Client: Which surface of the target does this nanobody cover? The target is a YlxP-like protein from Clostridiaceae.

Target: MVIAFGVFHLKLHEAHSLKEKRSVTQSLIHRIRNKFNASCSEVGLNDVIGDIEIGVCVVNSSKVVAEKQAAQIGEFIYNHAQAELIEERVELIYV

Starting nanobody: EVQLQASGGGLVQAGGSLRLSCAASGRTISNFKAAWFRQAPGKEREFVTAINSDGVPLSYTDSVKGRFTISRDNAKNTVYLEMNSLKPEDTAVYYCATRVVQSSDDVDNQELYNYWGQGTQVTVSS

This is the structural model for those sequences.
């Protein structure tokens, strides 16, 4: 069994309040959950207006499939988040 | 969305040298592992070498050890393959590839690479 998890750091240049930041963050989280059937949450920088840190994970029996899903999630964030993706780290865990 | 362009191939005599470049555009590859693969005429694509995101070489296939050096310049979003003491057996199309996973040890498994360049031809004459 393989778990792929990623941590993604985004810069949010246009938000002026935590309410605006959280609106962008929750929209992205719901879209990732729906499109990829992934576990996804804000995992850091929760009270920082200009920064979003989200964690995502997927489970699969196939290493190849898990890596492809992780790459597709990163591509989705880069192209569709209303924030700038500035760093990503993706890891595999064998169970 | 990550686009890789391999270049620097050409015709060279045995014992010569070439330097291949793999320039990335779109999303940065500075957090990705990178590798070079090659495919000789009538053969399957084979692993040559890989490099970690921090610029540390991870492995080399035995036939190129001591002759080839992988490197990267993350500021230029580019990976390199320096090839010395070239042999006719090195004749192939050379492909660069990247993968998003940082912690895996299976660097020679081409199925794990997410983004691929179109390749550059290297021809070594005797």
């Amino acid at each position: 069994m393989v778990i792929a998890f990623g941590v993604f750091h985004l810069k949010l240049h246009e938000a002026h309040s935590l309410k605006e930041k959280r609106s962008v963050t929750q929209s992205l989280i719901h879209r990732i959950r729906n499109k990829f059937n992934a576990s996804c949450s804000e995992v850091g920088l929760n009270d920082v207006i200009g920064d979003i840190e989200i964690g995502v994970c997927v489970v699969n029996s196939s290493k190849v499939v898990a890596e492809k899903q992780a790459a597709q999630i990163g591509e989705f964030i880069y192209n569709h988040a209303q924030a700038e993706l500035i760093e990503e780290r993706v890891e595999l865990i064998y169970v | 969305e990550v686009q890789l362009q391999a270049s620097g191939g050409g015709l060279v005599q045995a014992g010569g040298s070439l330097r291949l470049s793999c320039a990335a555009s779109g999303r940065t590859i500075s957090n990705f592992k990178a590798a070079w693969f090659r495919q000789a005429p009538g053969k399957e694509r084979e692993f040559v070498t890989a490099i970690n995101s921090d610029g540390v070489p991870l492995s080399y296939t035995d036939s190129v050890k001591g002759r080839f050096t992988i490197s990267r310049d993350n500021a230029k979003n580019t990976v390199y393959l320096e090839m010395n003491s070239l042999k006719p057996e090195d004749t192939a199309v050379y492909y660069c590839a990247t993968r998003v996973v940082q912690s895996s040890d299976d660097v020679d498994n081409q199925e794990l690479y997410n983004y691929w360049g179109q390749g550059t031809q290297v021809t070594v004459s005797s």

Consultant: It covers a helix, from the target's Lys63 to Tyr78, and the neighbouring strand around Glu88 to Leu92, mainly using CDR1 and CDR3. Numbering runs sequentially along each chain, without an antibody scheme. All structures and outcomes here are computed predictions, not laboratory measurements.

Client: So if I change the binder's leucine 112 to tryptophan, does binding go down?

Consultant: Yes, predicted binding drops sharply. Leu112 in CDR3 rests against the target's Lys63, Val64 and Glu67. With tryptophan, no reliable binding arrangement emerges, probably because its rings are too bulky there.

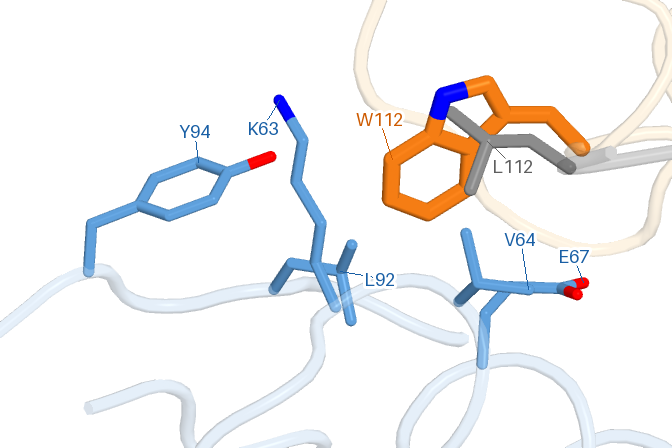
Leucine 112 to tryptophan, with the old side chain gray, the new one orange, and target Lys63, Val64 and Glu67 among the blue residues. Here and below, any dashes link polar atoms that lie close in one sampled model; a bond that most other predictions lack is treated as absent in the text.

Client: Judge asparagine 31 to isoleucine with phenylalanine 32 to tyrosine: does binding drop?

Consultant: No, it holds steady in the prediction. In CDR1, Asn31 only grazes target Glu87 and Glu88, and isoleucine finds no lasting contact. Phe32's packing against target Glu88 loosens with tyrosine, while binder Ile29 gains target Leu85 and Ile86, perhaps compensating.

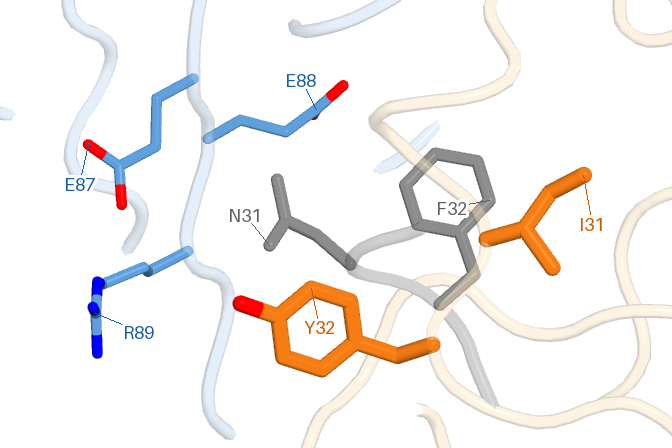
Asparagine 31 to isoleucine and phenylalanine 32 to tyrosine, beside target Glu87, Glu88 and Arg89.

Client: Does aspartate 106 to tryptophan with glutamate 111 to phenylalanine make a better binder?

Consultant: No, a far poorer one is predicted, with no dependable placement. In CDR3, Asp106 forms a salt bridge with target Lys63, and Glu111 brushes target Val64. Lost charge or added bulk could be responsible.

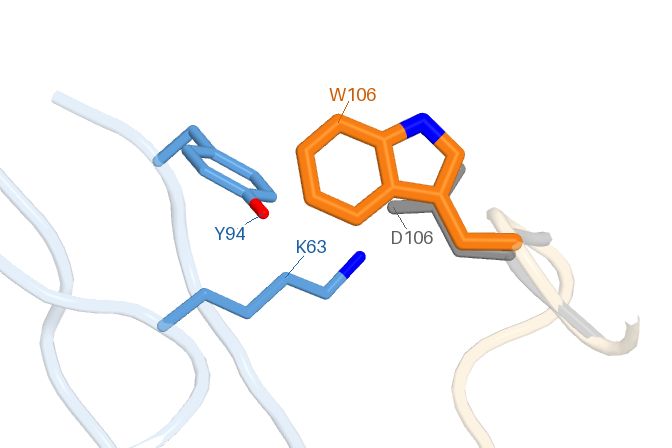
Aspartate 106 to tryptophan, overlaid on the earlier pose near target Lys63 and Tyr94.

Client: I'm worried asparagine 109 to aspartate might wreck binding. Should I be?

Consultant: No, it seems to leave modelled binding alone. Neither residue makes steady target contact from this CDR3 position. The starting design remains the parent sequence, the one each change is made on.

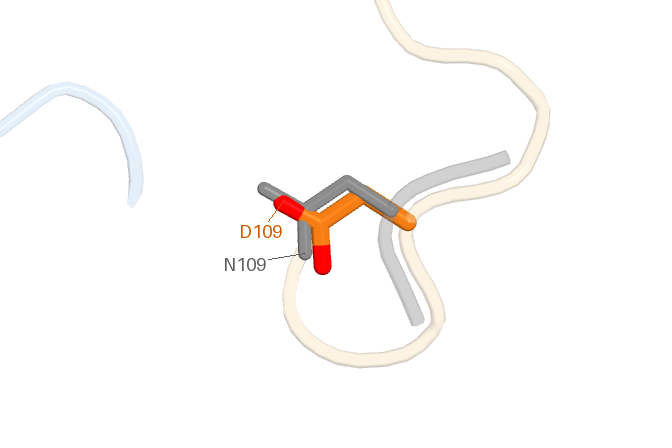
Asparagine 109 to aspartate, with no target residue close enough to draw.

Client: Valine 101 to threonine would impair recognition of the target. True?

Consultant: Not true; predicted recognition improves. Val101 in CDR3 lies against target Glu67 and Leu92. Threonine is similar in shape and keeps both, adding hydrogen bonds to Glu67 and contact with target Val90. Its hydroxyl probably suits the nearby carboxylate. This becomes the parent sequence.

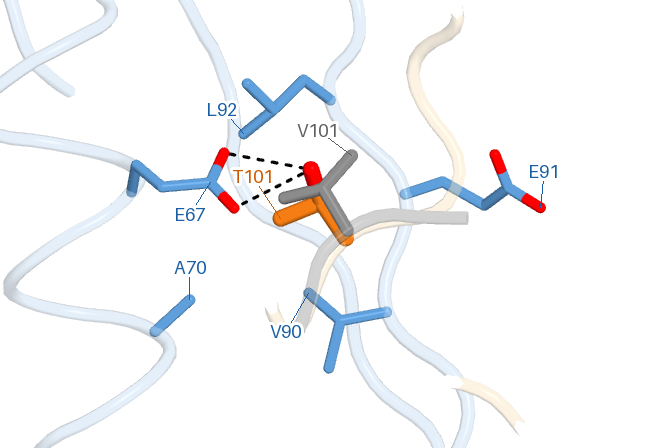
Valine 101 to threonine, among target Glu67, Val90 and Leu92.

Client: How does lysine 33 to isoleucine with threonine 101 to serine alter the interaction?

Consultant: The computed interaction is enhanced, and both changes carry forward. Ser101 keeps the hydrogen bonds to target Glu67 but no longer packs against it. Position 33 in CDR1 has no steady target contact either way, so the contacts don't explain the gain.

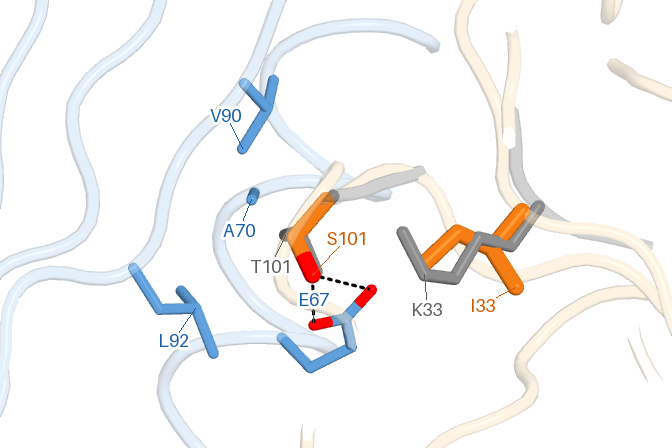
Lysine 33 to isoleucine and threonine 101 to serine, with target Glu67, Val90 and Leu92.

Client: If I introduce threonine 28 to proline, asparagine 31 to proline, serine 101 to threonine and asparagine 109 to aspartate, does binding go down?

Consultant: No, predicted binding goes up, and all four join the parent sequence. Thr28 only skims target Ile86, whereas Pro28 leans on target Tyr78. Pro31 trades hydrogen bonds to target Glu87 and Glu88 for packing against Glu88. Thr101 regains packing with target Glu67, and Asp109 now forms a salt bridge with target Lys63. The prolines may stiffen CDR1, but no single change can be credited.

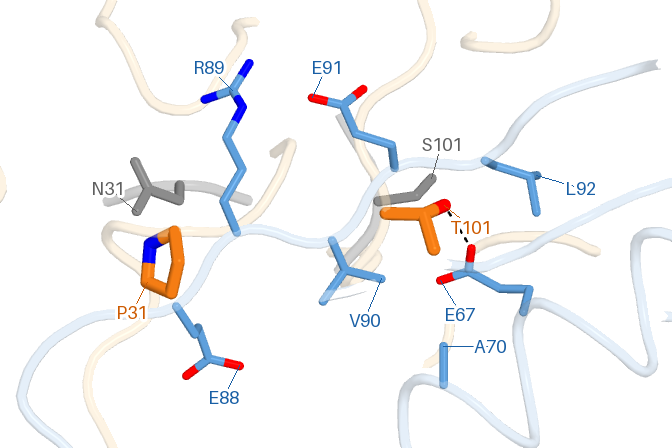
Serine 101 to threonine and asparagine 31 to proline, with target Glu67 and Glu88 through Leu92.

Client: Judge arginine 27 to leucine, valine 100 to methionine, glutamine 102 to phenylalanine and aspartate 109 to threonine: does binding drop?

Consultant: Yes, predicted binding drops steeply, leaving no trustworthy complex. Leucine and threonine cannot replace the salt bridges from Arg27 to target Glu88 and Asp109 to target Lys63. Larger side chains may also disturb CDR3, where Val100 meets target Ala70 and Ala71, and Gln102 pairs its backbone with the target strand.

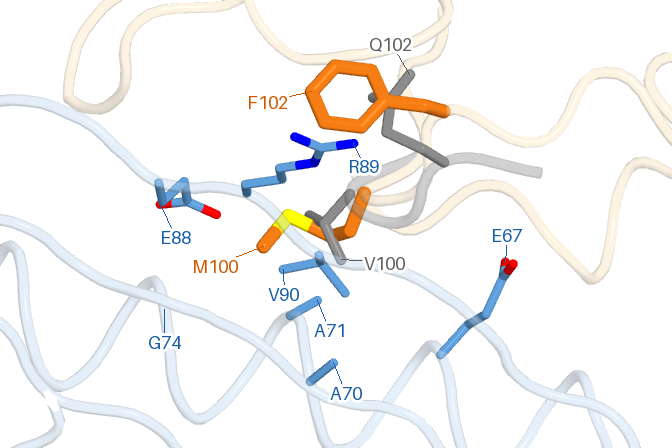
Valine 100 to methionine and glutamine 102 to phenylalanine, near target Ala70, Ala71, Arg89 and Val90.

Client: Is the design with arginine 27 to tyrosine, phenylalanine 32 to glutamate, aspartate 54 to phenylalanine and aspartate 106 to tyrosine better than the parent sequence?

Consultant: No, it is predicted to bind far worse, without a settled position. Arg27's salt bridge goes, and Glu32 could repel target Glu88, which Phe32 brushes. Asp106's hydrogen bond to target Tyr94 is also at risk, while Asp54 in CDR2 has no steady contact to lose.

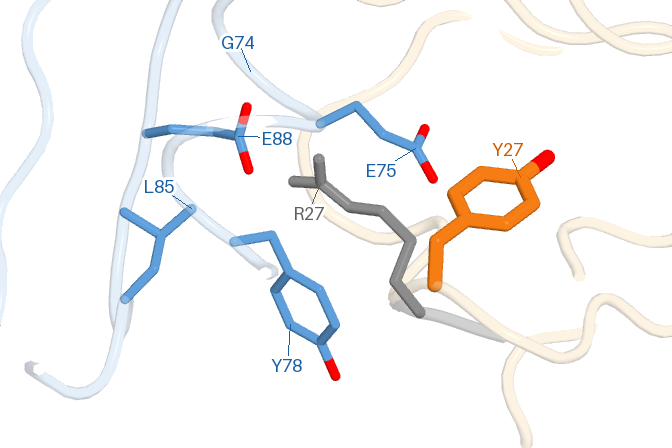
Arginine 27 to tyrosine, overlaid on the earlier pose near target Gly74, Tyr78 and Glu88.

Client: Should I worry about arginine 27 to glutamate, aspartate 54 to phenylalanine, glutamate 111 to arginine and asparagine 114 to glutamine?

Consultant: Yes, binding is predicted to worsen greatly, with no convincing fit. Reversing the charge at binder position 27 plausibly turns attraction to target Glu88 into repulsion. The design also replaces Glu111, which touches target Val64, and Asn114, which touches target Glu67 and Ala71.

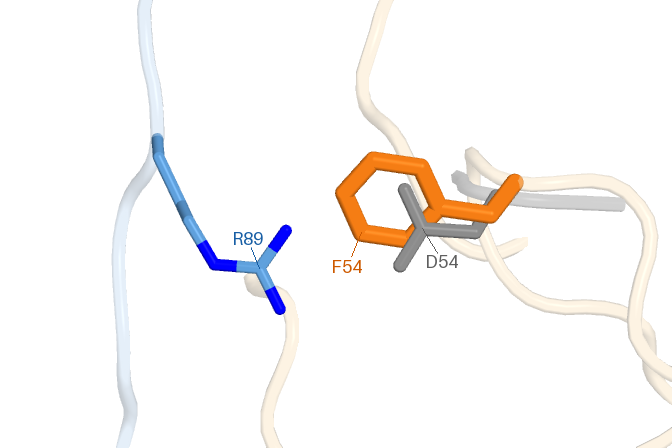
Aspartate 54 to phenylalanine, overlaid on the earlier pose near target Arg89.

Client: Arginine 27 to histidine, serine 53 to glutamate, glutamate 111 to leucine and asparagine 114 to histidine would impair recognition. True?

Consultant: True, modelled recognition is severely impaired, and the placement is uncertain. Histidine is shorter than arginine and mostly neutral, so probably a poor partner for target Glu88. Ser53 in CDR2 only grazes target Arg89, while Glu111 and Asn114 meet the target helix; their shares are unresolved.

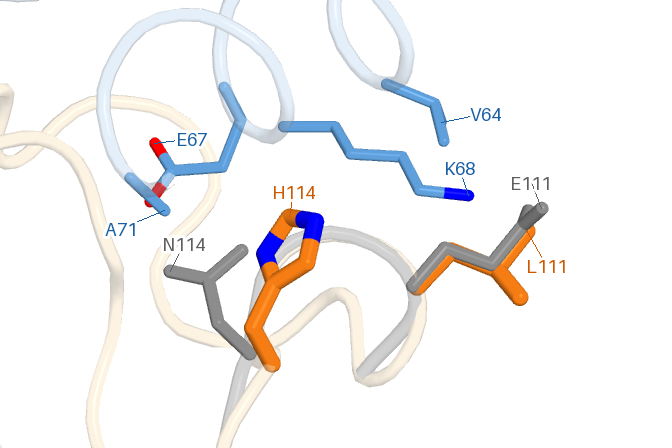
Asparagine 114 to histidine and glutamate 111 to leucine, overlaid on the earlier pose near target Val64, Glu67 and Ala71.

Client: State how proline 31 to asparagine, phenylalanine 32 to tyrosine, valine 56 to glutamate and valine 100 to threonine alter the interaction.

Consultant: The predicted interaction is greatly diminished. Asn31 and Tyr32 add hydrogen bonds to target Glu88, Thr100 keeps valine's contacts, and position 56 in CDR2 stays off the interface. The cost may lie elsewhere: Pro28 leaves target Tyr78, and Gln102 and Asp106 lose hydrogen bonds to target Leu92 and Tyr94, respectively.

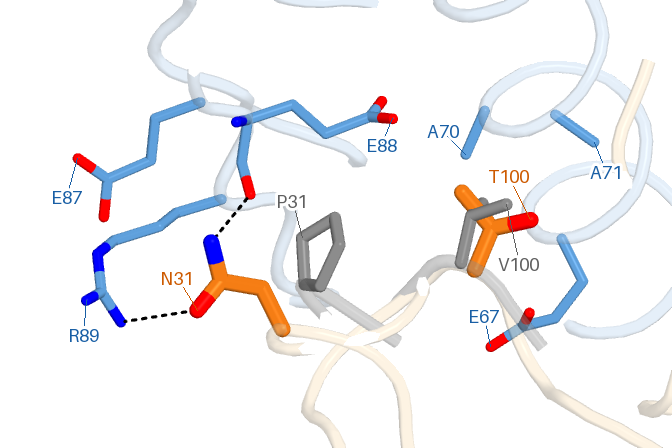
Valine 100 to threonine and proline 31 to asparagine, with target Ala70, Ala71 and Glu88.

Client: If I introduce serine 104 to arginine and glutamine 110 to glutamate, does binding go down?

Consultant: No, it is expected to hold steady. Neither CDR3 position engages the target before or after, which probably leaves room for the charges.

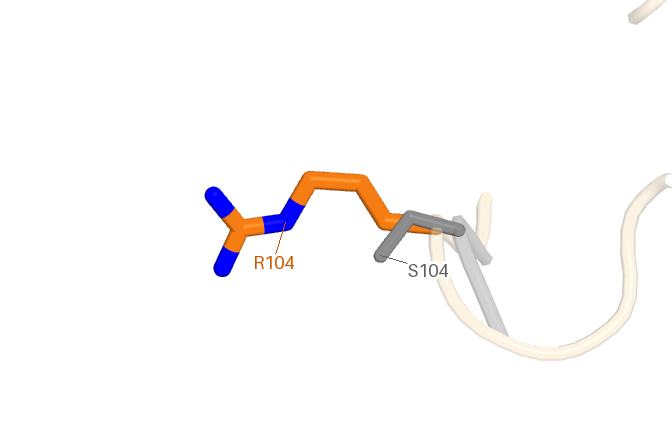
Serine 104 to arginine, with no target residue close enough to draw.

Client: Judge glycine 26 to lysine, valine 100 to alanine, glutamate 111 to isoleucine and leucine 112 to alanine: does binding drop?

Consultant: Yes, computed binding falls heavily, and no clear arrangement remains. Val100 covers target Ala70 and Ala71, and Leu112 covers target Lys63, Val64 and Leu92, so alanines probably leave gaps. Replacing Gly26 near target Tyr78, or Glu111 on target Val64, may contribute.

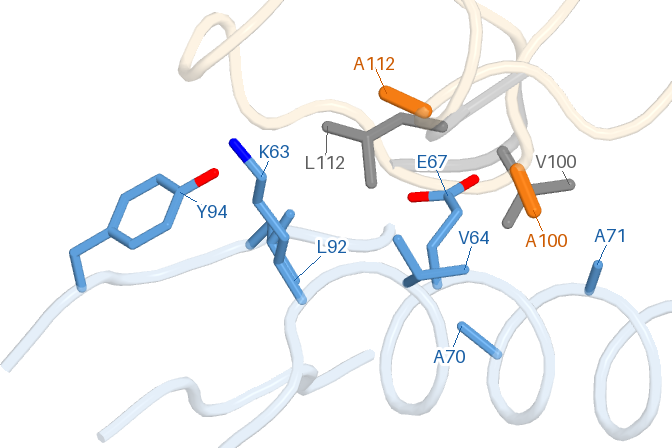
Valine 100 and leucine 112 to alanine, overlaid on the earlier pose near target Val64, Ala71 and Leu92.

Client: Do proline 31 to asparagine, aspartate 54 to tryptophan, arginine 99 to threonine and aspartate 109 to leucine make a better binder?

Consultant: No, a much poorer one is predicted. Leu109 forfeits the salt bridge to target Lys63. Thr99 in CDR3 gains a hydrogen bond to target Glu67, but Thr101 loses its own. These losses may outweigh Asn31's new bond to target Arg89, and Trp54 finds no steady partner.

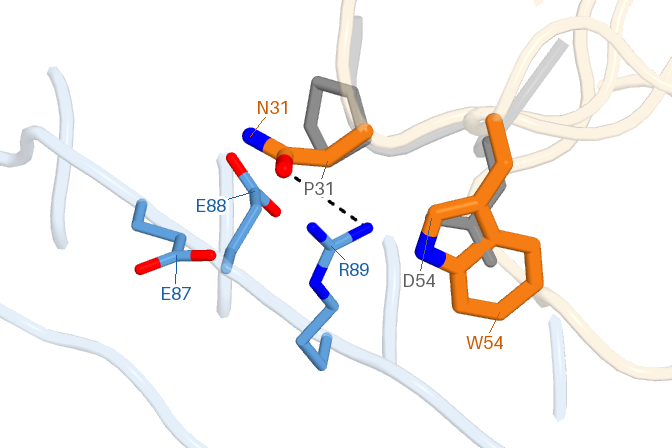
Proline 31 to asparagine and aspartate 54 to tryptophan, with target Glu87, Glu88 and Arg89.

Client: I'm worried arginine 27 to histidine alone might wreck binding. Should I be?

Consultant: Yes, binding is predicted to worsen drastically, with no reliable complex. This isolates Arg27, which hydrogen bonds to the backbone of target Gly74, lies against Tyr78 and pairs with Glu88. Histidine apparently lacks the reach and charge to link helix and strand.

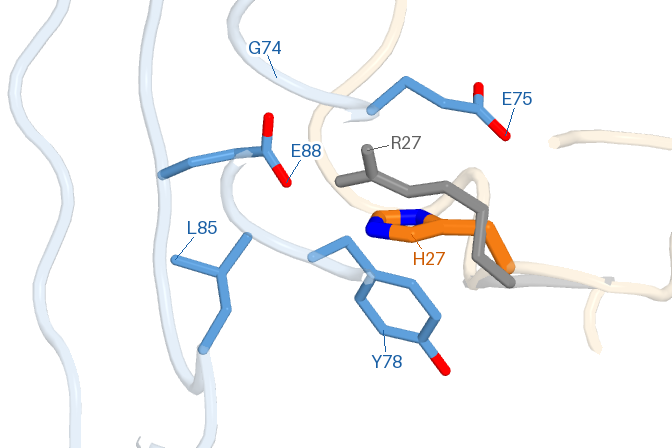
Arginine 27 to histidine, overlaid on the earlier pose near target Gly74, Tyr78 and Glu88.

Client: Arginine 27 to tyrosine, valine 100 to glutamine, leucine 112 to glutamate and asparagine 114 to lysine would impair recognition. True?

Consultant: True, predicted recognition suffers badly, and the binder cannot be placed with confidence. Besides losing Arg27 and altering Asn114 beside the target helix, it puts polar groups where Val100 and Leu112 cover largely nonpolar target surface, which is probably costly.

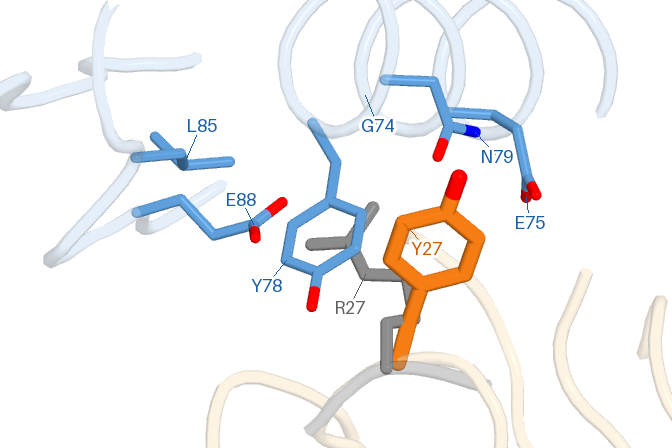
Arginine 27 to tyrosine, overlaid on the earlier pose near target Tyr78, Asn79 and Glu88.

Client: How does asparagine 114 to histidine alone alter the interaction?

Consultant: It leaves the modelled interaction about the same, so the parent sequence stays. His114 keeps contact with target Ala71 and exchanges Glu67 for Lys68, apparently an even trade.

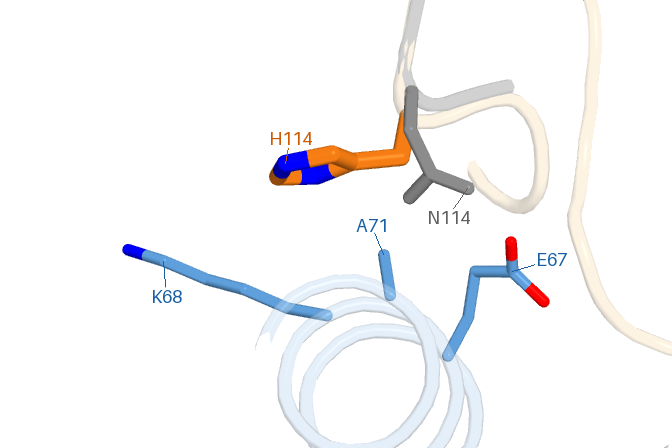
Asparagine 114 to histidine, beside target Glu67, Lys68 and Ala71.

Client: So if I change threonine 101 to valine, does binding go down?

Consultant: Yes, predicted binding drops a long way. Valine retains most of the packing but loses the hydrogen bond to target Glu67. Backbone hydrogen bonds from Val100 to target Glu67 and Gln102 to target Leu92 also vanish, suggesting the hydroxyl helps seat the loop.

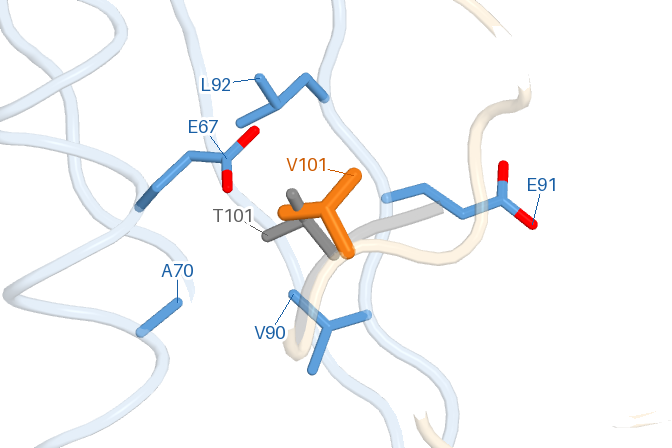
Threonine 101 to valine, among target Glu67, Val90 and Leu92.

Client: Which design comes out best?

Consultant: The one carrying threonine 28 to proline, asparagine 31 to proline, lysine 33 to isoleucine, valine 101 to threonine and asparagine 109 to aspartate. It is predicted to bind far better than the start, with a confidently modelled interface.

Best design: EVQLQASGGGLVQAGGSLRLSCAASGRPISPFIAAWFRQAPGKEREFVTAINSDGVPLSYTDSVKGRFTISRDNAKNTVYLEMNSLKPEDTAVYYCATRVTQSSDDVDDQELYNYWGQGTQVTVSS

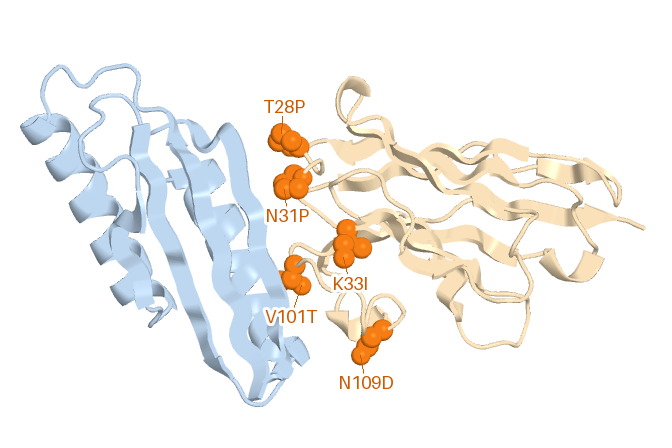
The whole complex, with the target pale blue, the binder pale orange and side chains that differ from the start as orange spheres.

Client: What does this target want from a binder?

Consultant: The predictions favor a long, positive Arg27 reaching target Glu88, and a small hydroxyl side chain at binder position 101 for target Glu67. They favor moderately sized hydrophobic residues at binder positions 112 and probably 100, with Gln102's backbone paired along the target strand. The CDR1 prolines, Ile33, and Asp109 facing target Lys63 are supported only in combination with other changes.

Binder positions 104, 110 and 114 tolerate the changes described when the rest is left alone. The predictions argue against replacing Arg27, removing the hydroxyl at 101 or crowding 112 with tryptophan, and, less directly, against aromatic residues in place of Asp106.